Engineer: The target is a DUF1573 domain-containing protein from Bacteroides.

Target sequence: MRYFITLMFIIILCGCDNSQMASSSSTPLKSNMNEEEPVFSFSNEVIDLGTIDKKKNEFVTTSFQFANMGTKPLVIKKVDVSCGCVKVDYAKSPIVKGQKSEIKVTLDVRKLNGYFHKKIYIISNVEDDTEELLIKGTIIENL

Starting nanobody sequence: EVQLVESGGGLVQAGGSLRLSCVASGINSNLDLVAWYRQPPGNERDWVATIVGDFPKYADSVKGRFTVSRDNAKNTLYLQMNSLEPEDTATYYCWDFDRDIWGQGTLVTVSS

The two are predicted to dock like this:
Amino acid sequence: MRYFITLMFIIILCGCDNSQMASSSSTPLKSNMNEEEPVFSFSNEVIDLGTIDKKKNEFVTTSFQFANMGTKPLVIKKVDVSCGCVKVDYAKSPIVKGQKSEIKVTLDVRKLNGYFHKKIYIISNVEDDTEELLIKGTIIENL
Amino acid sequence: EVQLVESGGGLVQAGGSLRLSCVASGINSNLDLVAWYRQPPGNERDWVATIVGDFPKYADSVKGRFTVSRDNAKNTLYLQMNSLEPEDTATYYCWDFDRDIWGQGTLVTVSS
């Protein structure tokens, strides 16, 4: 949390307070999104790919959908993966307030067998946390 | 309180180069989270390049021709534009997206 005063200053609550929440005149509040920071809001942080037959699929693609529910633009700096079998694609431009975007993931299953569990770490201009995503599933080889 | 002023635009022949500057002034005017956008005539603003800390990013249309950089001592963001093409004609804006402050723009015209 860097600061909030620029985005929090629009609503006056009842009374003589200097609080930005004191309003009897029904000014629309935009403060519901007004943490003065970018915020990831993912639909799902875990995707289970189920059972994958690697004789039929050498690559599997999925995506993690999100929106920036913060009040400042969000920029993804890089994405770290622990396996060269995982490739990611993501928006390089700033993601503005309320804008939807995705982390597109391609998994190379050719050298995987059995159960897998791969973590994806997103480094961004969101302070405090690195976002963690997970893909999992089971690779089979049917002949 | 923080102001951004772009400069360095002008008329240039295709194949030429320009260097744009965006100077920040005011109290606590550090340029940490900044981008270049451009607005071609009759079109919307398009993203050109971003620099966040040490991480530059570029639109595909300018990659390899444009370089974004920052001089923290001068509170200045630069855009070096090489191999200019007529489709690079636009008003170029810098944006401090931490403070949500835009400059007033500098016009670049690339003639064939």

Analyst: Every binding outcome here is a prediction from a modeled interface, so structures and outcomes alike are computed, not measured.

Engineer: Numbering sequentially along each chain, the first trial changes the binder's F to L at position 55, F to T at position 97 and R to K at position 99. What happens?

Analyst: The set is predicted to weaken binding, so the starting design stays the parent. Its F55, in CDR2, lies against target K77 and K78, while F97, in CDR3, covers target P73, V75 and P94. Binder R99 has no steady contact. The variant cannot be placed reliably; shrinking two packing side chains may be the cost.

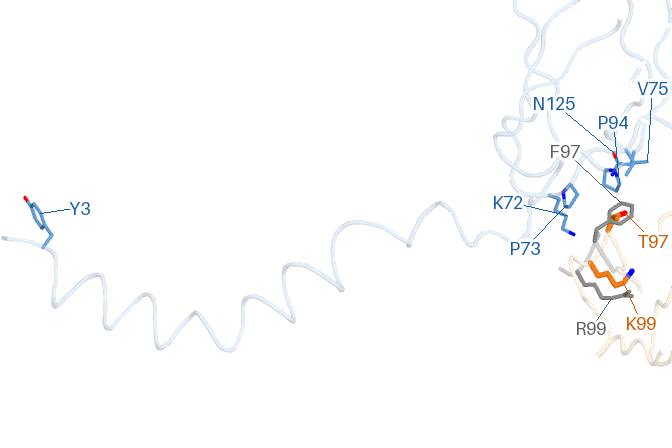
F to T at position 97 and R to K at position 99, with old side chains gray, new ones orange, and target residues including P73, V75 and P94 blue. Dashes in these pictures mark polar contacts in a single prediction; the text counts only contacts that most of the models share.

Engineer: What about L to Y at position 33, V to Q at position 52 and K to I at position 57?

Analyst: That variant is predicted to bind worse and is dropped. In the parent, L33 in CDR1 grazes target N125, V52 rests on target V75 and K77, and K57 hydrogen-bonds to the target's K77 backbone while touching K92. The new contacts are uncertain, but glutamine makes a packing position polar, and isoleucine's side chain cannot hydrogen-bond.

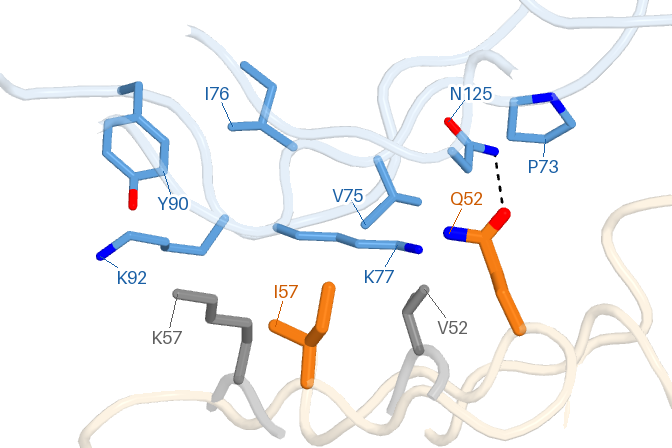
K to I at position 57 and V to Q at position 52, with target V75, K77 and K92.

Engineer: And F to Q at position 55 alone?

Analyst: Predicted binding weakens, so F55 stays. No dependable pose emerges, but the phenylalanine ring probably suits the long hydrocarbon stems of target K77 and K78 better than a flexible amide does.

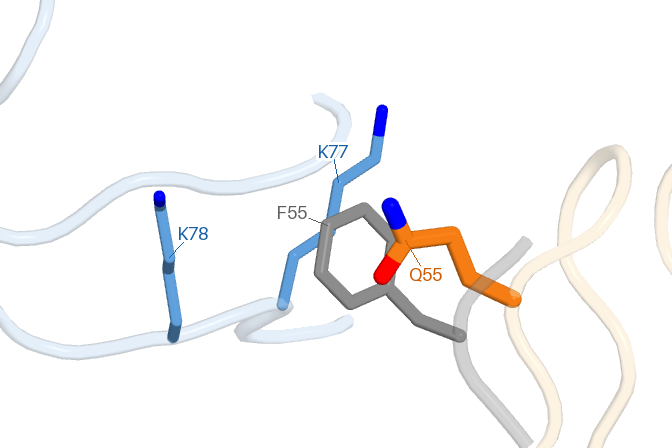
F to Q at position 55, with target K77 and K78.

Engineer: How does K to D at position 57 fare?

Analyst: Predicted binding is about the same, and the parent stands. Aspartate loses the hydrogen bond to the target's K77 backbone but still meets K92. A negative charge among target lysines may offset that loss.

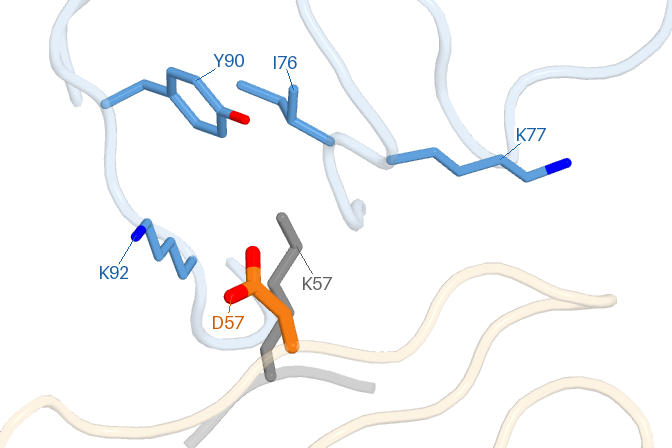
K to D at position 57, with target I76, K77, Y90 and K92.

Engineer: Suppose the binder takes L to I at position 33, K to R at position 57 and F to Y at position 97.

Analyst: It is predicted to bind far worse, and none is kept. These conservative substitutions alter the light touch on target N125, the bond to its K77 backbone and the packing over P73, V75 and P94. Tyrosine's hydroxyl may suit that nonpolar patch poorly, but without a trustworthy pose the cause remains open.

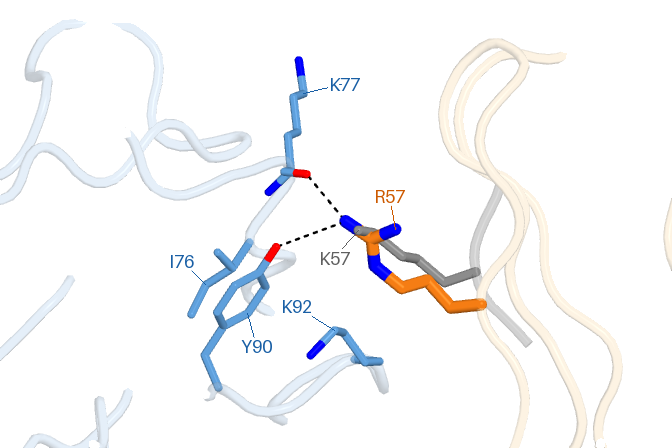
K to R at position 57, with target I76, K77, Y90 and K92.

Engineer: What comes of F to Y at position 97, D to S at position 98 and R to K at position 99?

Analyst: Together they are predicted to weaken binding, leaving the parent unchanged. Binder D98 holds target K72 through a backbone hydrogen bond and a salt bridge, and serine lacks the charge for the latter. Position 97 again gains a hydroxyl, while position 99 has no stable contact to lose. The variant's placement is unresolved, so these are only possible reasons.

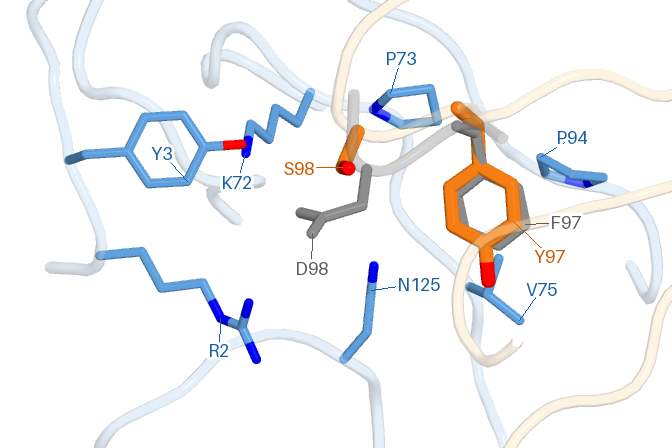
F to Y at position 97 and D to S at position 98, overlaid on the parent's pose, with target K72, P73, V75 and P94.

Engineer: How about T to Y at position 50, V to W at position 52 and D to Q at position 98?

Analyst: This design is predicted to bind worse and is set aside. Binder T50 only brushes target P94, and V52 already reaches target V75 and K77, so two large rings may crowd the interface. Glutamine also removes the charge paired with target K72. Where the new side chains settle is unclear.

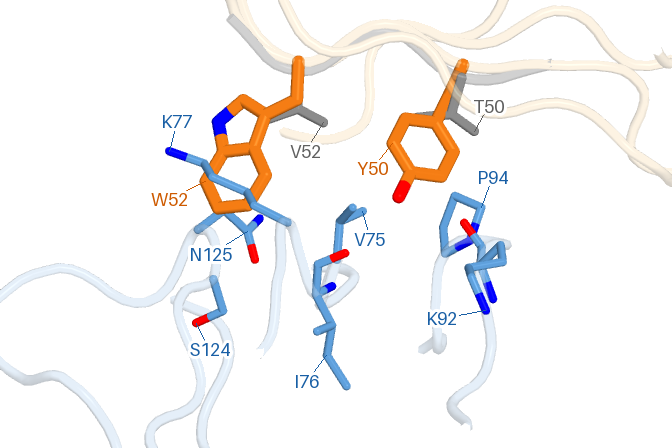
V to W at position 52 and T to Y at position 50, overlaid on the parent's pose, with target V75, K77 and P94.

Engineer: What about N to S at position 30, F to L at position 97 and D to L at position 100?

Analyst: These are predicted to strengthen binding greatly, and all three enter the parent. Binder L97 keeps target P73 and P94 but releases V75, which binder L33 now contacts. L100 reaches target P73, where aspartate had no steady partner, and position 30 stays off the interface. The D98 salt bridge to target K72 is lost. Better nonpolar coverage of target P73 plausibly explains the gain, though no substitution is isolated.

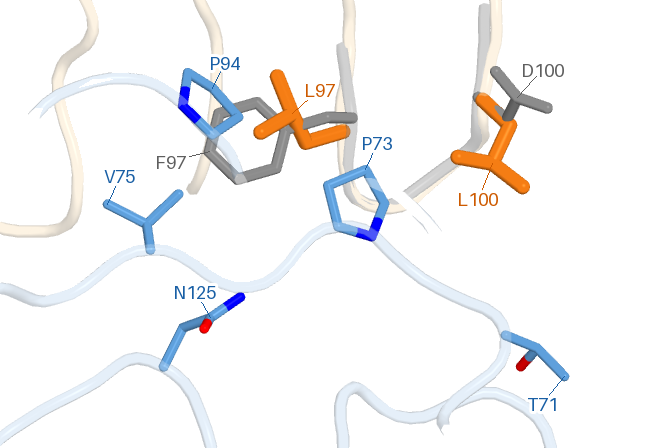
F to L at position 97 and D to L at position 100, with target P73, V75 and P94.

Engineer: From that parent, what follows from T to V at position 50, K to I at position 57 and L to Y at position 97?

Analyst: Binding is predicted to weaken sharply, so the parent holds. Its T50 now sits against target V75, K57 hydrogen-bonds to target Y90 and the K77 backbone, and L97 covers target P73 and P94. The variant has no reliable pose. Removing polar groups from CDR2 could hurt, as could placing tyrosine against the prolines.

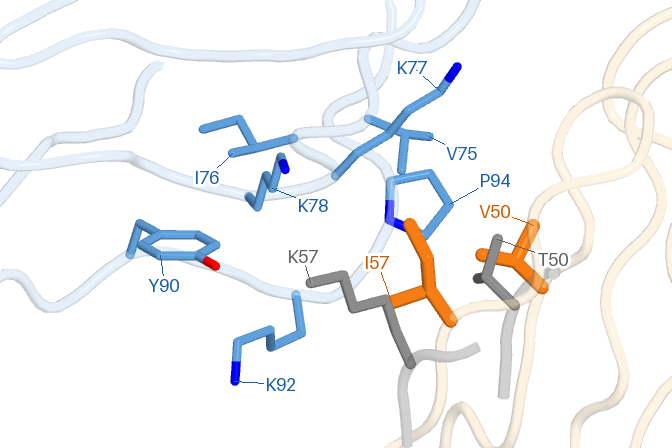
K to I at position 57 and T to V at position 50, with target V75, K77, Y90 and K92.

Engineer: And S to A at position 29?

Analyst: Predicted binding is essentially unchanged, and serine stays. Neither side chain at this CDR1 position makes a lasting target contact.

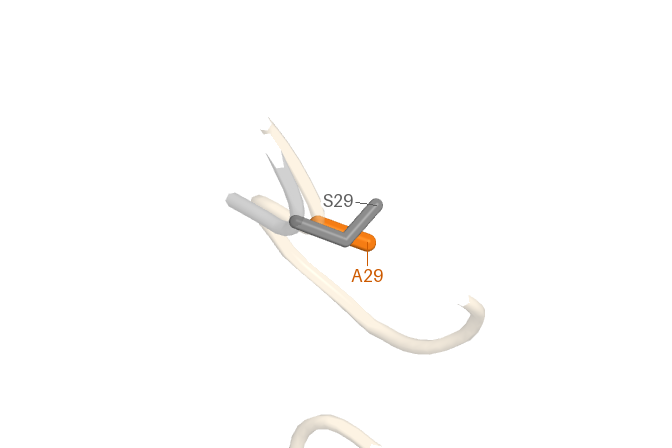
S to A at position 29, with no target residue close enough to draw.

Engineer: What does P to I at position 56 do?

Analyst: It is predicted to strengthen binding and is carried forward. Neither residue steadily touches the target, so contacts do not explain the gain. Replacing proline might let CDR2 position the neighboring residues more favorably.

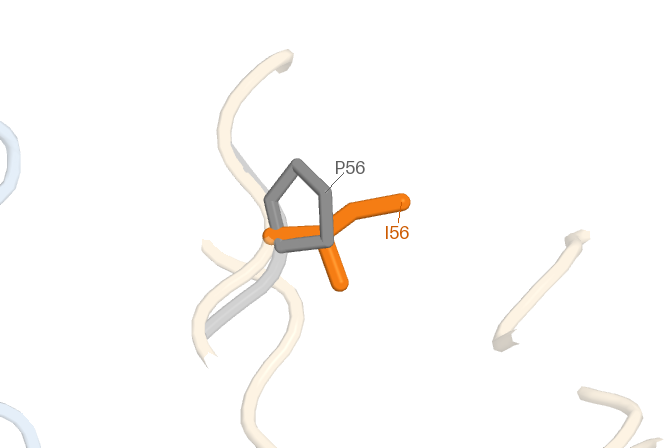
P to I at position 56, with no target residue within drawing range.

Engineer: Take L to V at position 31, F to Y at position 55 and K to N at position 57. What is the result?

Analyst: The design is predicted to bind better and becomes the parent. Binder N57 hydrogen-bonds to the backbone of target I76 and K92, replacing lysine's bonds to target K77 and Y90. Y55 keeps a ring against target K77 and K78. Position 31 remains out of contact, and binder L33 leaves target N125. The short amide may fit the target backbone well, but the gain belongs to the set.

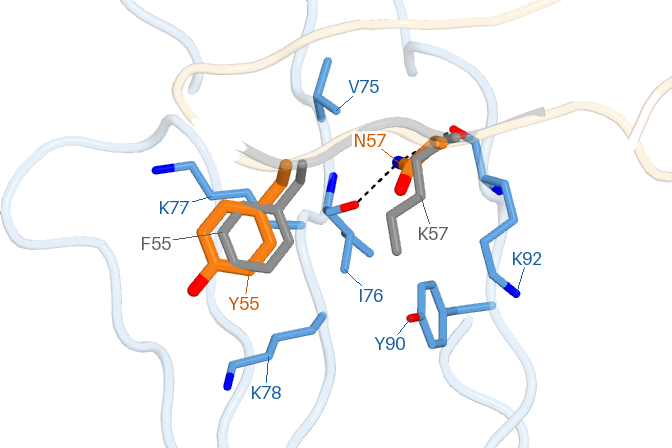
K to N at position 57 and F to Y at position 55, with target I76, K77, K78 and K92.

Engineer: What about V to Y at position 52, W to Y at position 95 and D to Y at position 98?

Analyst: That combination is predicted to bind far worse and is discarded. Binder Y52 trades target V75 for N125 while keeping K77. Y95 loses tryptophan's packing against target P73 and V96, and Y98 keeps the backbone bond to target K72 but loses the salt bridge, which the parent has regained. Binder N57 also loses both bonds to the target backbone, suggesting that the disruption spreads.

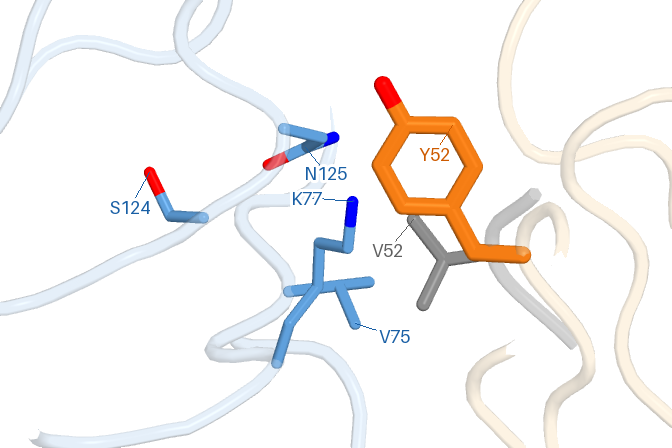
V to Y at position 52, with target V75, K77, S124 and N125.

Engineer: How do S to A at position 29, V to L at position 52 and Y to F at position 55 compare?

Analyst: They leave predicted binding about level and are not adopted. Binder A29 makes no steady contact, L52 keeps target V75 but swaps K77 for N125, and F55 touches only target K77. Binder N57 loses its hydrogen bonds and its packing against target K92. The contacts do not explain this tolerance, which cautions against treating those bonds as essential.

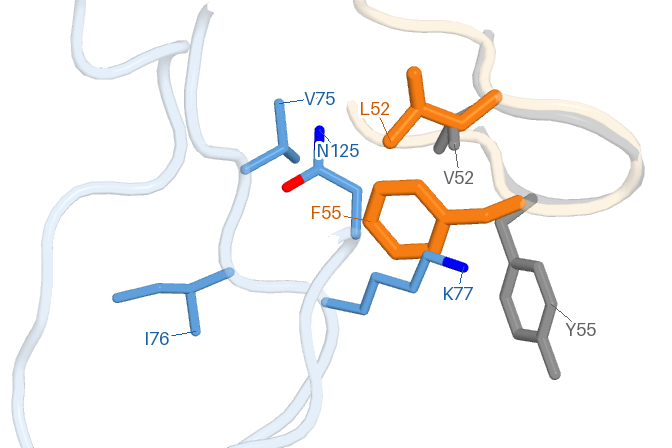
V to L at position 52 and Y to F at position 55, with the old binder overlaid on the new pose beside target V75, K77 and N125.

Engineer: And L to Q at position 100?

Analyst: The variant is predicted to bind about equally well, so leucine remains. Glutamine still lies against target P73 and adds a hydrogen bond to the target's T71 backbone, while binder W95 gains target P94. Reaching the proline may matter more than being strictly nonpolar.

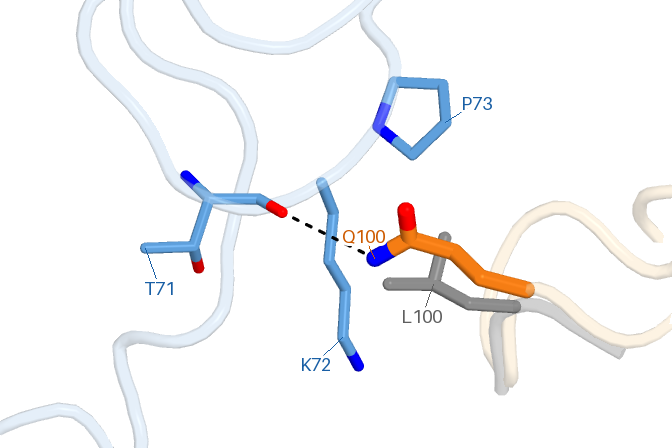
L to Q at position 100, with target T71, K72 and P73.

Engineer: What happens with Y to V at position 55, N to K at position 57 and D to R at position 98?

Analyst: They are predicted to weaken binding, and the parent is retained. Binder V55 keeps target K77 but loses K78. K57 bonds to target Y90 and the K77 backbone instead of I76 and K92. R98 preserves the backbone bond to target K72 but replaces the salt bridge with like charges. Reduced packing and added positive charge on a lysine-rich surface are both plausible causes.

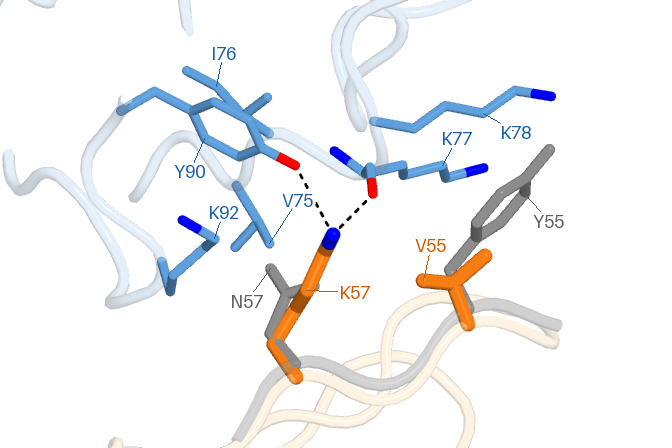
N to K at position 57 and Y to V at position 55, with target I76, K77, K78, Y90 and K92.

Engineer: Which design is best overall?

Analyst: The one from trial 12, predicted to bind far better than the start, with a confidently modeled interface. It carries S30, V31, Y55, I56, N57, L97 and L100.

Final sequence: EVQLVESGGGLVQAGGSLRLSCVASGINSSVDLVAWYRQPPGNERDWVATIVGDYINYADSVKGRFTVSRDNAKNTLYLQMNSLEPEDTATYYCWDLDRLIWGQGTLVTVSS

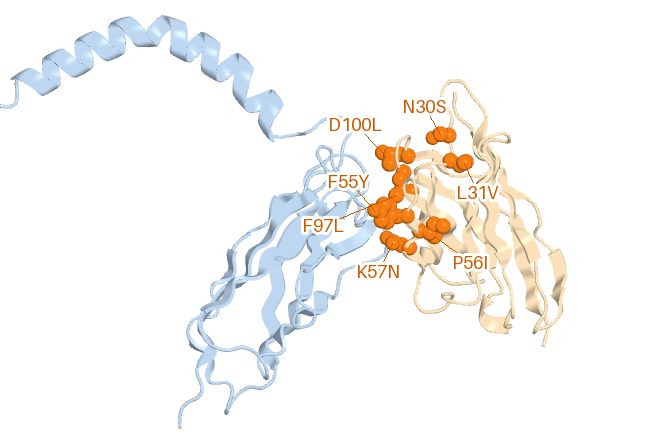
The whole final complex, with the target pale blue, the binder pale orange and side chains that differ from the start as orange spheres.

Engineer: What does this target want from a binder?

Analyst: The predictions favor covering its nonpolar patch. Binder W95, L97 and L100 gather around target P73, framework W47 lies across target K92, S93 and P94, and T50 and V52 meet target V75. Position 52 tolerates leucine, and position 100 tolerates glutamine.

For the surrounding target lysines, they favor an aromatic ring at binder position 55, a hydrogen-bonding side chain such as asparagine at 57, and aspartate at 98 opposite target K72. Isoleucine is preferred to proline at 56 despite making no steady contact.

They disfavor glutamine at 55. With less certainty, because the substitutions come in groups, they also argue against large rings at 52, tyrosine or threonine at 97, isoleucine at 57, and replacing W95 or D98.